# Side-chain swaps in an antibody Fv against Plexin-A4

The target is an IPT/TIG domain of mouse Plexin-A4: PVFEAFSPSGILELKPGTPIILKGKNLIPPVAGGNVKLNYTVLVGEKPCTVTVSDVQLLCESPNLIGRHKVMARVGGMEYSPGMVYIAP

The starting Fv is: VH: QVELVQSGAEVKKPGESLKISCKGSGYTRNFLMVGWVRQAPGKGLEWMGIIFPNFSSTRYSPSFQGQVTISADKSISTAYLQWSSLKASDTAMYYCATGLLSGSESNYWGQGTLVTVSS VL: DIALTQPASVSGSPGQSITISCTGTSSDIGYSNYISWYQQHPGKAPKLMIYDVNKRPSGVSNRFSGSKSGNTASLTISGLQAEDEADYYCSSSSNNGQHHVFGGGTKLTVL

Predicted complex (target, then binder):
Amino acid sequence: PVFEAFSPSGILELKPGTPIILKGKNLIPPVAGGNVKLNYTVLVGEKPCTVTVSDVQLLCESPNLIGRHKVMARVGGMEYSPGMVYIAP
Amino acid sequence: QVELVQSGAEVKKPGESLKISCKGSGYTRNFLMVGWVRQAPGKGLEWMGIIFPNFSSTRYSPSFQGQVTISADKSISTAYLQWSSLKASDTAMYYCATGLLSGSESNYWGQGTLVTVSS
Amino acid sequence: DIALTQPASVSGSPGQSITISCTGTSSDIGYSNYISWYQQHPGKAPKLMIYDVNKRPSGVSNRFSGSKSGNTASLTISGLQAEDEADYYCSSSSNNGQHHVFGGGTKLTVL
């Protein structure tokens, strides 16, 4: 899987309660025999979020946080940060 | 291949309730977010709102907040748009679509549901 | 309300290039990377032609390109063909759908 950085500044502004969308590619790689589920972990700051994945997007239910926080995605022992979110009061 | 299939056209009178549907098939994993768009006869596209079915999270355009209810049943990959009391001004084509947020390459539209509200 | 301004109509001859503008605020256009363009033929649902300012989905001709400068986004169609005659809408999405708007639409006529 490959993830895109938040554009253009590396900071995604959003209001509380709005899911964080991480854009990517090959997030559900095709395999013979069906149901390979990669285990994604997403942290907003230090808090994990509930995730839902498609081929091209990873949706993270926003935790109850305000302010600027780094976003980190983990899968298969790899880490990627698309940047930060700013969650406006 | 993703398809969004909407319920059939509706002819209603002012004051009646209505719930129309948008069912995804094929790659239903692209049903992560479903938006609704209105197009009045001869007019442009208007964004109404969006639902994230897996989180039961809904956002509305200010113009439609309190005017409609957007909901979903993720177990059958179906999103809904409903009115408690229709007005003649609700006469329009209503589209559902995936991928309206974030400009996703995976943008699919339903065929539209024509709603006609007249006395 | 319509928050993005497009010309009501544009026209061109086959083989020419045309550009459709979409002007908005700095928050809707200038600093947004979530600008899309949709093509709509009469009686049909819209079709995504450009996303993320300048990216084309699979299956969309390279005759379609997008750009932006300041608070104006642009769709350029080169090598104009008869089937390009349609309505075109820009849109801007910000902050994961907390704000999403369409332009008023532009009717493209191919002469």

Structures and outcomes alike are computed: a model of the interface settles each comparison, with no assay behind it. Numbering is sequential along each chain. Binder residues carry VH or VL, and all others belong to the target. The parent is the best design so far.

At the start, VH Leu32, Met33, Phe52 and Phe55 gather around target Leu59, together reaching Pro19, Ile21 and Thr52. VH Asn54 hydrogen-bonds to Thr52, and VH Arg59 to Thr18 and the Gly17 backbone. VL Asn96 and VL Gln98 lie along that same loop. Salt bridges join VL Asp52 to Lys23 and VL Lys55 to Glu4.

## Round 1

VH Y27H/R29L leaves predicted affinity about the same, and the parent stays. VH position 27 makes no lasting contact with either side chain. VH Leu29 removes a positive charge near Lys37 but finds no partner, suggesting that this repulsion costs little.

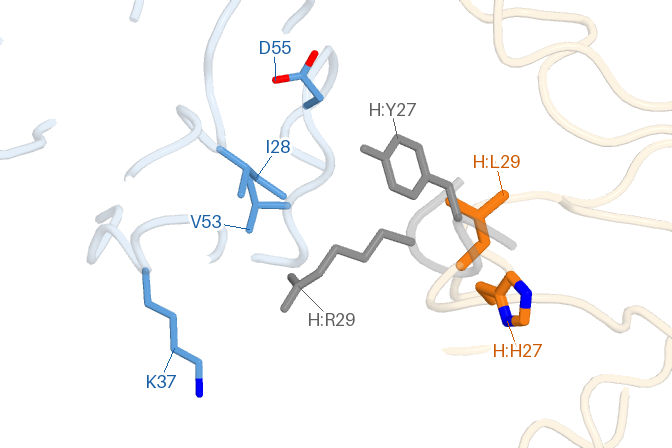
VH Y27H/R29L with Ile28, Lys37, Val53 and Asp55; old side chains are gray, new ones orange and target residues blue. Dashes in these pictures mark polar contacts in a single prediction; the discussion ignores those that don't recur across predictions.

## Round 2

VH T28I/S56G/L100G/S104D matches the parent in silico and is set aside. The first three positions stay off the target, while VH Asp104 only grazes Val56 and Gln57, as serine does. These sites may be too peripheral to matter here.

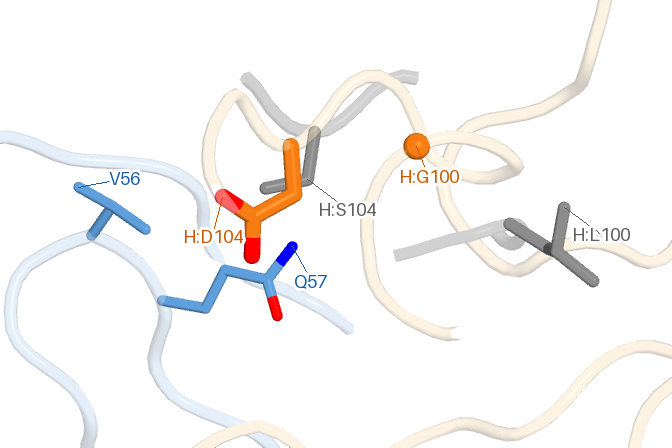
VH L100G/S104D with Val56 and Gln57.

## Round 3

With VH L32P/S102A/S104T and VL S94D, predicted affinity holds level, so the parent remains. VH Pro32 gives up leucine's packing against Thr52, Val53, Ser54 and Leu59, while VH Thr104 settles against Val56 and Gln57. The other swaps make little or no contact. Loss and gain may cancel.

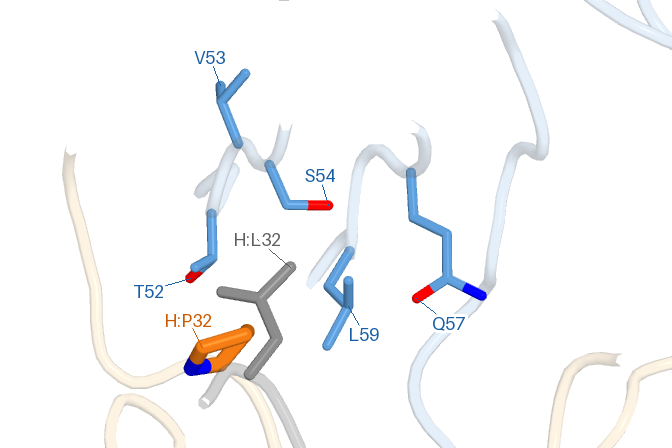
VH L32P with Thr52, Val53, Ser54, Gln57 and Leu59.

## Round 4

VH S57K with VL G97L slightly outperforms the parent in silico and replaces it. VH Lys57 hydrogen-bonds to the backbone of Gly17, a residue the serine only brushes. VL Leu97 adds a nonpolar side chain against Ile21 and Lys23, where glycine offers none. Either could supply the small gain.

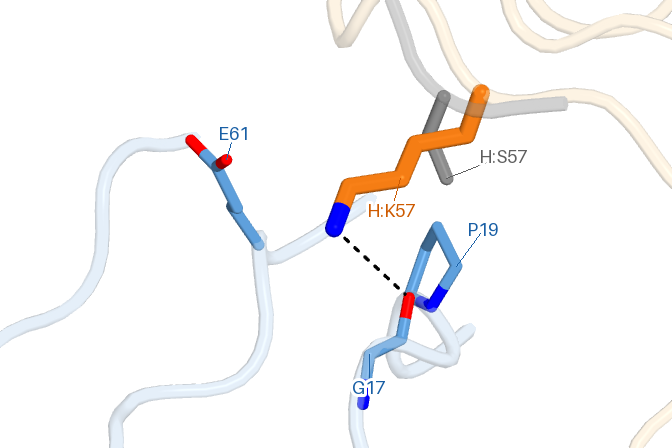
VH S57K with Gly17, Pro19 and Glu61.

## Round 5

VH T28I/R29S is expected to bind about as well as the parent and is not kept. VH position 28 remains out of contact. VH Ser29 meets Ser54 where arginine has no stable partner, but VH Leu32 loses Val53, apparently an even trade.

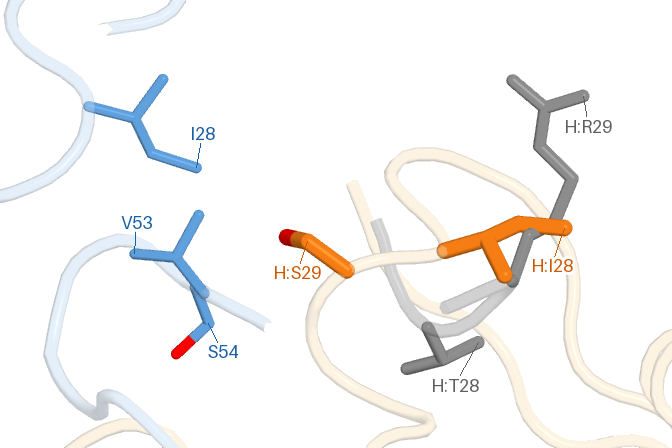
VH T28I/R29S with Ile28, Val53 and Ser54, the old binder overlaid on the new pose.

## Round 6

Predicted affinity hardly changes with VH L32S/F52I, and the parent stands. VH Ser32 covers less surface than leucine but hydrogen-bonds through its backbone to Thr52. VH Ile52 also meets Thr52, abandoning phenylalanine's contacts with Pro19, Ile21 and Leu59. The binder shifts, so new contacts elsewhere may compensate.

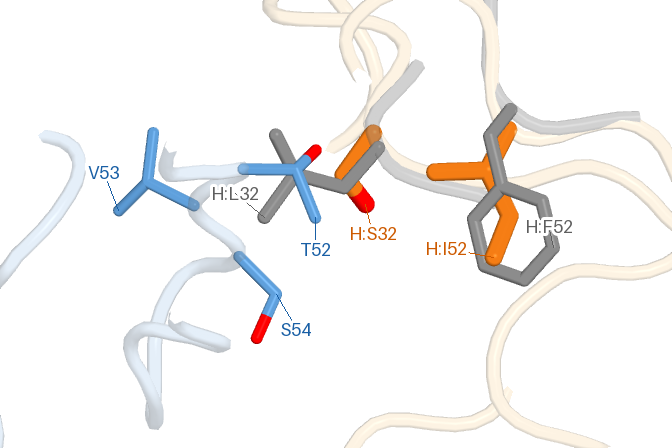
VH L32S/F52I with Thr52, Val53 and Ser54, the old binder overlaid on the new pose.

## Round 7

VH L32P/N54D with VL Y34D/N95Q underperforms in silico and is dropped. VH Asp54 gains a hydrogen bond to Thr52, VL Asp34 turns packing against Lys23 into a salt bridge, and VL Gln95 leaves Ser7 for Leu12 and Ile21. VH Pro32, however, loses all of leucine's packing. That may outweigh the gains, although the same proline is tolerated in round 3.

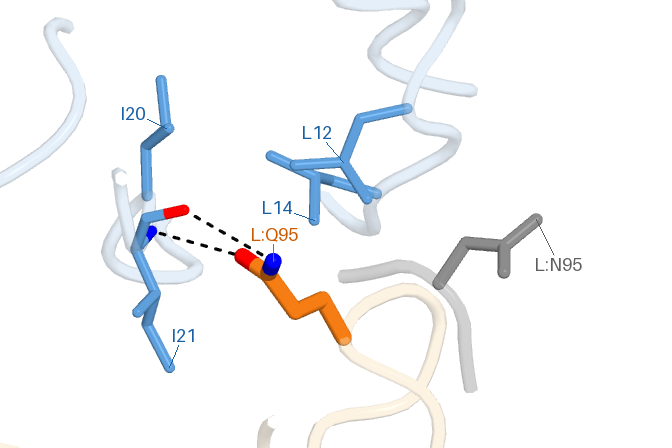
VL N95Q with Leu12, Leu14, Ile20 and Ile21, the old binder overlaid on the new pose.

## Round 8

VH F52W/S106F is predicted to diminish binding slightly, so the parent stays. VH Trp52 keeps Pro19 and Leu59 but exchanges Ile21 for Thr18, and VH Phe106 loses serine's faint contact with Val56. The binder moves, with VH Leu32 leaving Val53 and Ser54. The larger indole ring may unsettle this cluster.

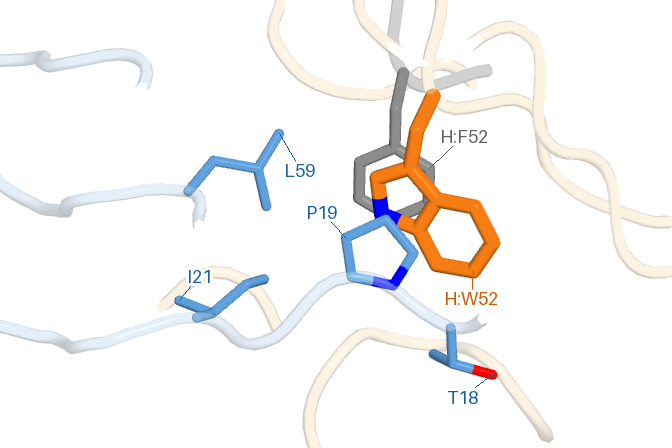
VH F52W with Thr18, Pro19, Ile21 and Leu59.

## Round 9

With VH N54D and VL D28Y, predicted affinity rises sharply, making this the parent. VH Asp54 keeps asparagine's packing against Thr52 and adds a hydrogen bond; a carboxylate is a good acceptor for a threonine hydroxyl. VL position 28 has no stable contact before or after. The contacts do not fully explain so large a gain: asparagine also bonds to Thr52 in the starting design, and VH N54D is part of round 7's loss.

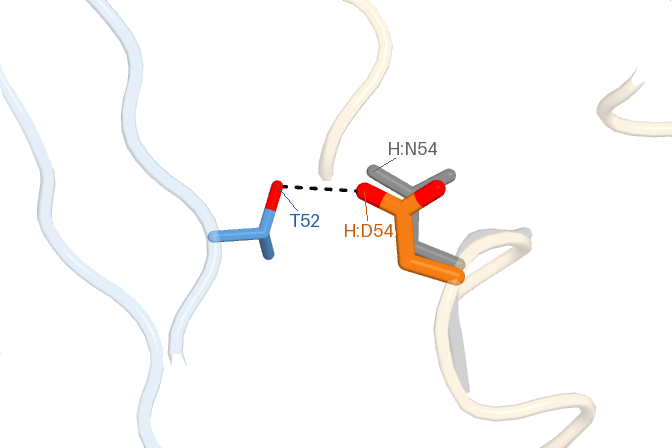
VH N54D with Thr52.

## Round 10

VH T28I/R29S returns on the new parent, where predicted affinity falls and the pair is discarded. VH Ile28 gains contact with Asp55, while VH Ser29 loses arginine's packing against target Ile28. Farther away, VH Lys57 stops packing against Gly17 and Pro19. Since the pair is neutral in round 5, its effect seems to depend on the background.

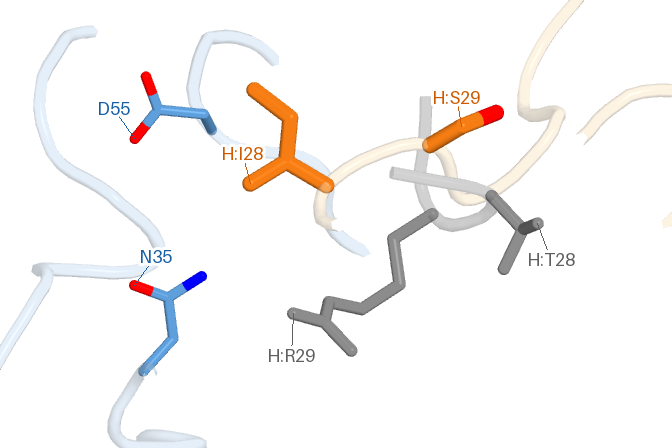
VH T28I/R29S with Asn35 and Asp55, the old binder overlaid on the new pose.

## Round 11

VH T28I with VL S32T/Y34D/H99W is predicted to boost binding, and all four swaps carry forward. VL Asp34 replaces a loosely engaged tyrosine with a salt bridge to Lys23, joining VL Asp52 at that positive charge. VL Thr32 skims Pro8, while VH Ile28 and VL Trp99 stay off the target. The bridge is a plausible cause, but it is never tested alone and does not rescue round 7.

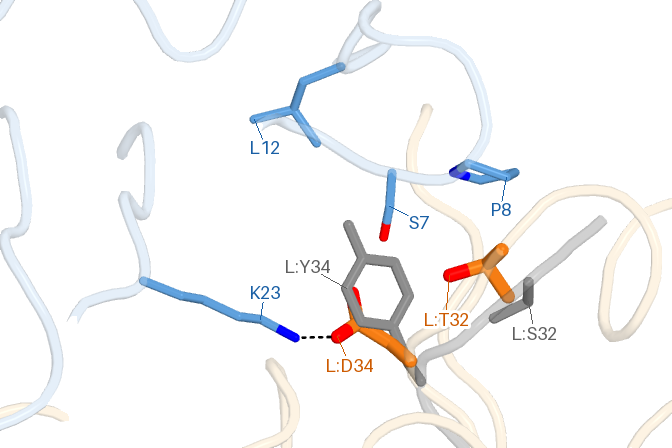
VL S32T/Y34D with Ser7, Pro8, Leu12 and Lys23.

## Round 12

The VH K57H/E105Q variant is expected to be a weaker binder and is dropped. VH His57 lies against Gly17 and Pro19 and bonds to the Gly17 backbone, where the parent's lysine is only loosely engaged. VH Gln105 loses a marginal contact with Val56, and VL Asn33 leaves Pro8. These contacts do not readily explain the decline.

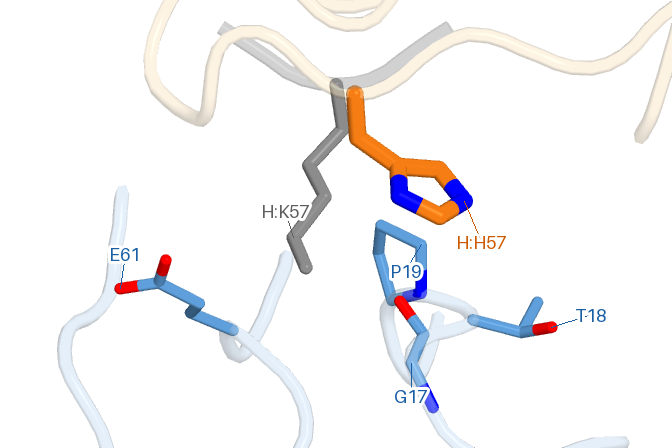
VH K57H with Gly17, Thr18, Pro19 and Glu61.

## Round 13

For VH R59H with VL Q98W, predicted affinity is far lower, and the parent stays. The shorter VH His59 loses arginine's hydrogen bond to Thr18. VL Trp98, replacing a glutamine that is now out of contact, bonds to Thr18 and covers Gly17 through Pro19. Hydrogen bonds from VH Gly103 to Lys23 and VL Asn33 to Ser7 also vanish, so the new packing may come at the expense of the wider polar network.

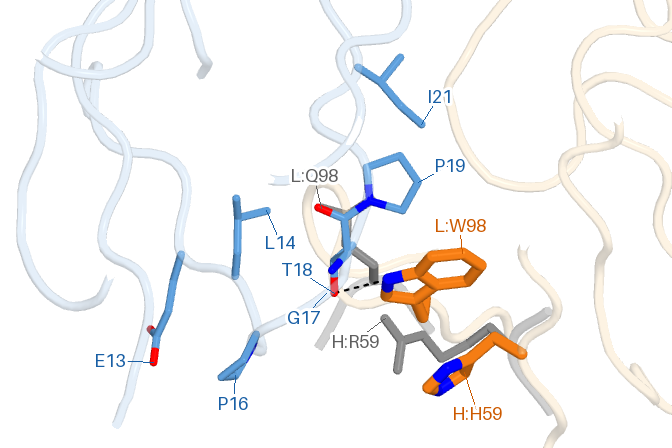
VH R59H and VL Q98W with target residues including Gly17, Thr18 and Pro19.

## Round 14

VH K57T/L101M ties with the parent in silico and is not adopted. VH Thr57 trades lysine's glancing contacts for packing against Pro19, and VH Met101 loses a faint touch on Ile21. Both changes appear minor.

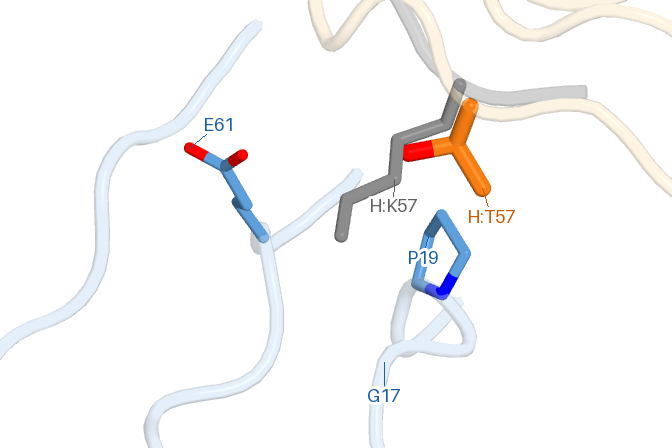
VH K57T with Gly17, Pro19 and Glu61.

## Round 15

VL N95Q/N96S lowers predicted affinity and is set aside. VL Gln95 reaches Leu12 and Ile21, whereas asparagine only brushes Glu13. VL Ser96 bonds to the Glu13 backbone but gives up packing there and a backbone-to-backbone bond with Lys15. VH Arg59 also loses Thr18, suggesting again that added packing does not repay disturbed hydrogen bonds.

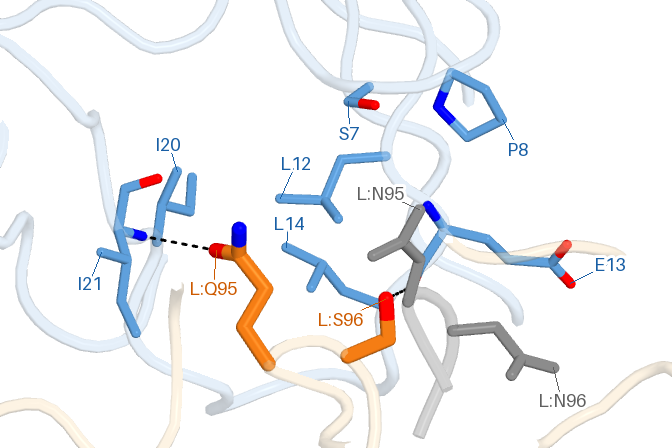
VL N95Q/N96S with target residues including Leu12, Glu13 and Ile21.

## Round 16

VH G103H with VL T32W/D52Q/N95V underperforms severely in silico, leaving the parent in place. The variant cannot be placed reliably, so its contacts are unknown. In the parent, VL Thr32 and VL Asn95 hardly reach the target, while the VH Gly103 backbone and VL Asp52 both hold Lys23. Added bulk and lost charge could disrupt that site, but no swap is isolated.

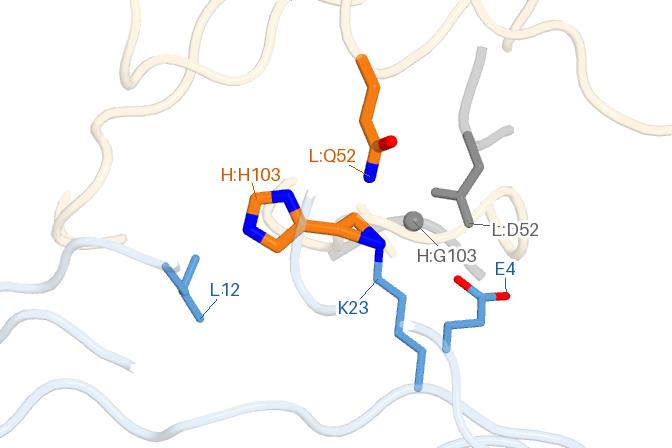
VH G103H and VL D52Q with Glu4, Leu12 and Lys23.

## The resulting design

The best design comes from round 11: VH: QVELVQSGAEVKKPGESLKISCKGSGYIRNFLMVGWVRQAPGKGLEWMGIIFPDFSKTRYSPSFQGQVTISADKSISTAYLQWSSLKASDTAMYYCATGLLSGSESNYWGQGTLVTVSS VL: DIALTQPASVSGSPGQSITISCTGTSSYIGYTNDISWYQQHPGKAPKLMIYDVNKRPSGVSNRFSGSKSGNTASLTISGLQAEDEADYYCSSSSNNLQWHVFGGGTKLTVL

It carries VH T28I/N54D/S57K and VL D28Y/S32T/Y34D/G97L/H99W. Its predicted affinity is far higher than the starting design's, and its interface is modelled with confidence.

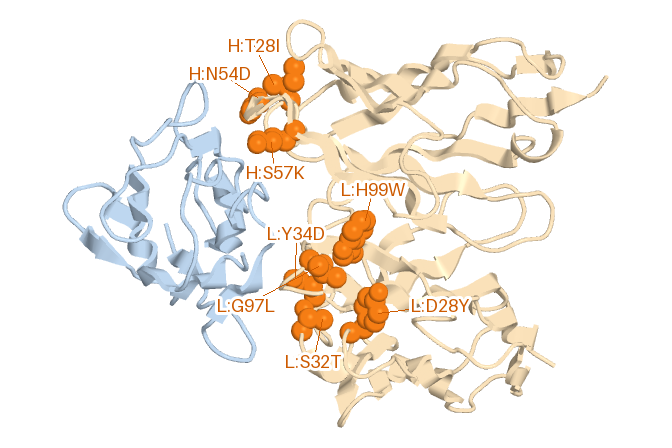
The final complex, with the target pale blue, the binder pale orange and side chains changed from the start as orange spheres.

## What this target wants

The predictions favor a nonpolar center: VH Leu32, Met33, Phe52 and Phe55 over the surface formed by Pro19, Ile21, Thr52 and Leu59. Smaller residues at VH 32 and 52 can be tolerated but show no advantage.

Around it, they favor aspartate at VH 54 for Thr52, arginine at VH 59 for Thr18, and asparagine at VL 96 along Glu13 and Lys15. Target Lys23 is best met by acidic side chains at VL 34 and 52, with glycine at VH 103.

They disfavor combinations that crowd the Lys23 site and strip its acidic partner, put tryptophan at VH 52 or histidine at VH 57, or trade the Thr18 bond of VH Arg59 for more packing. Every round changes several residues, so each single-position preference remains an inference.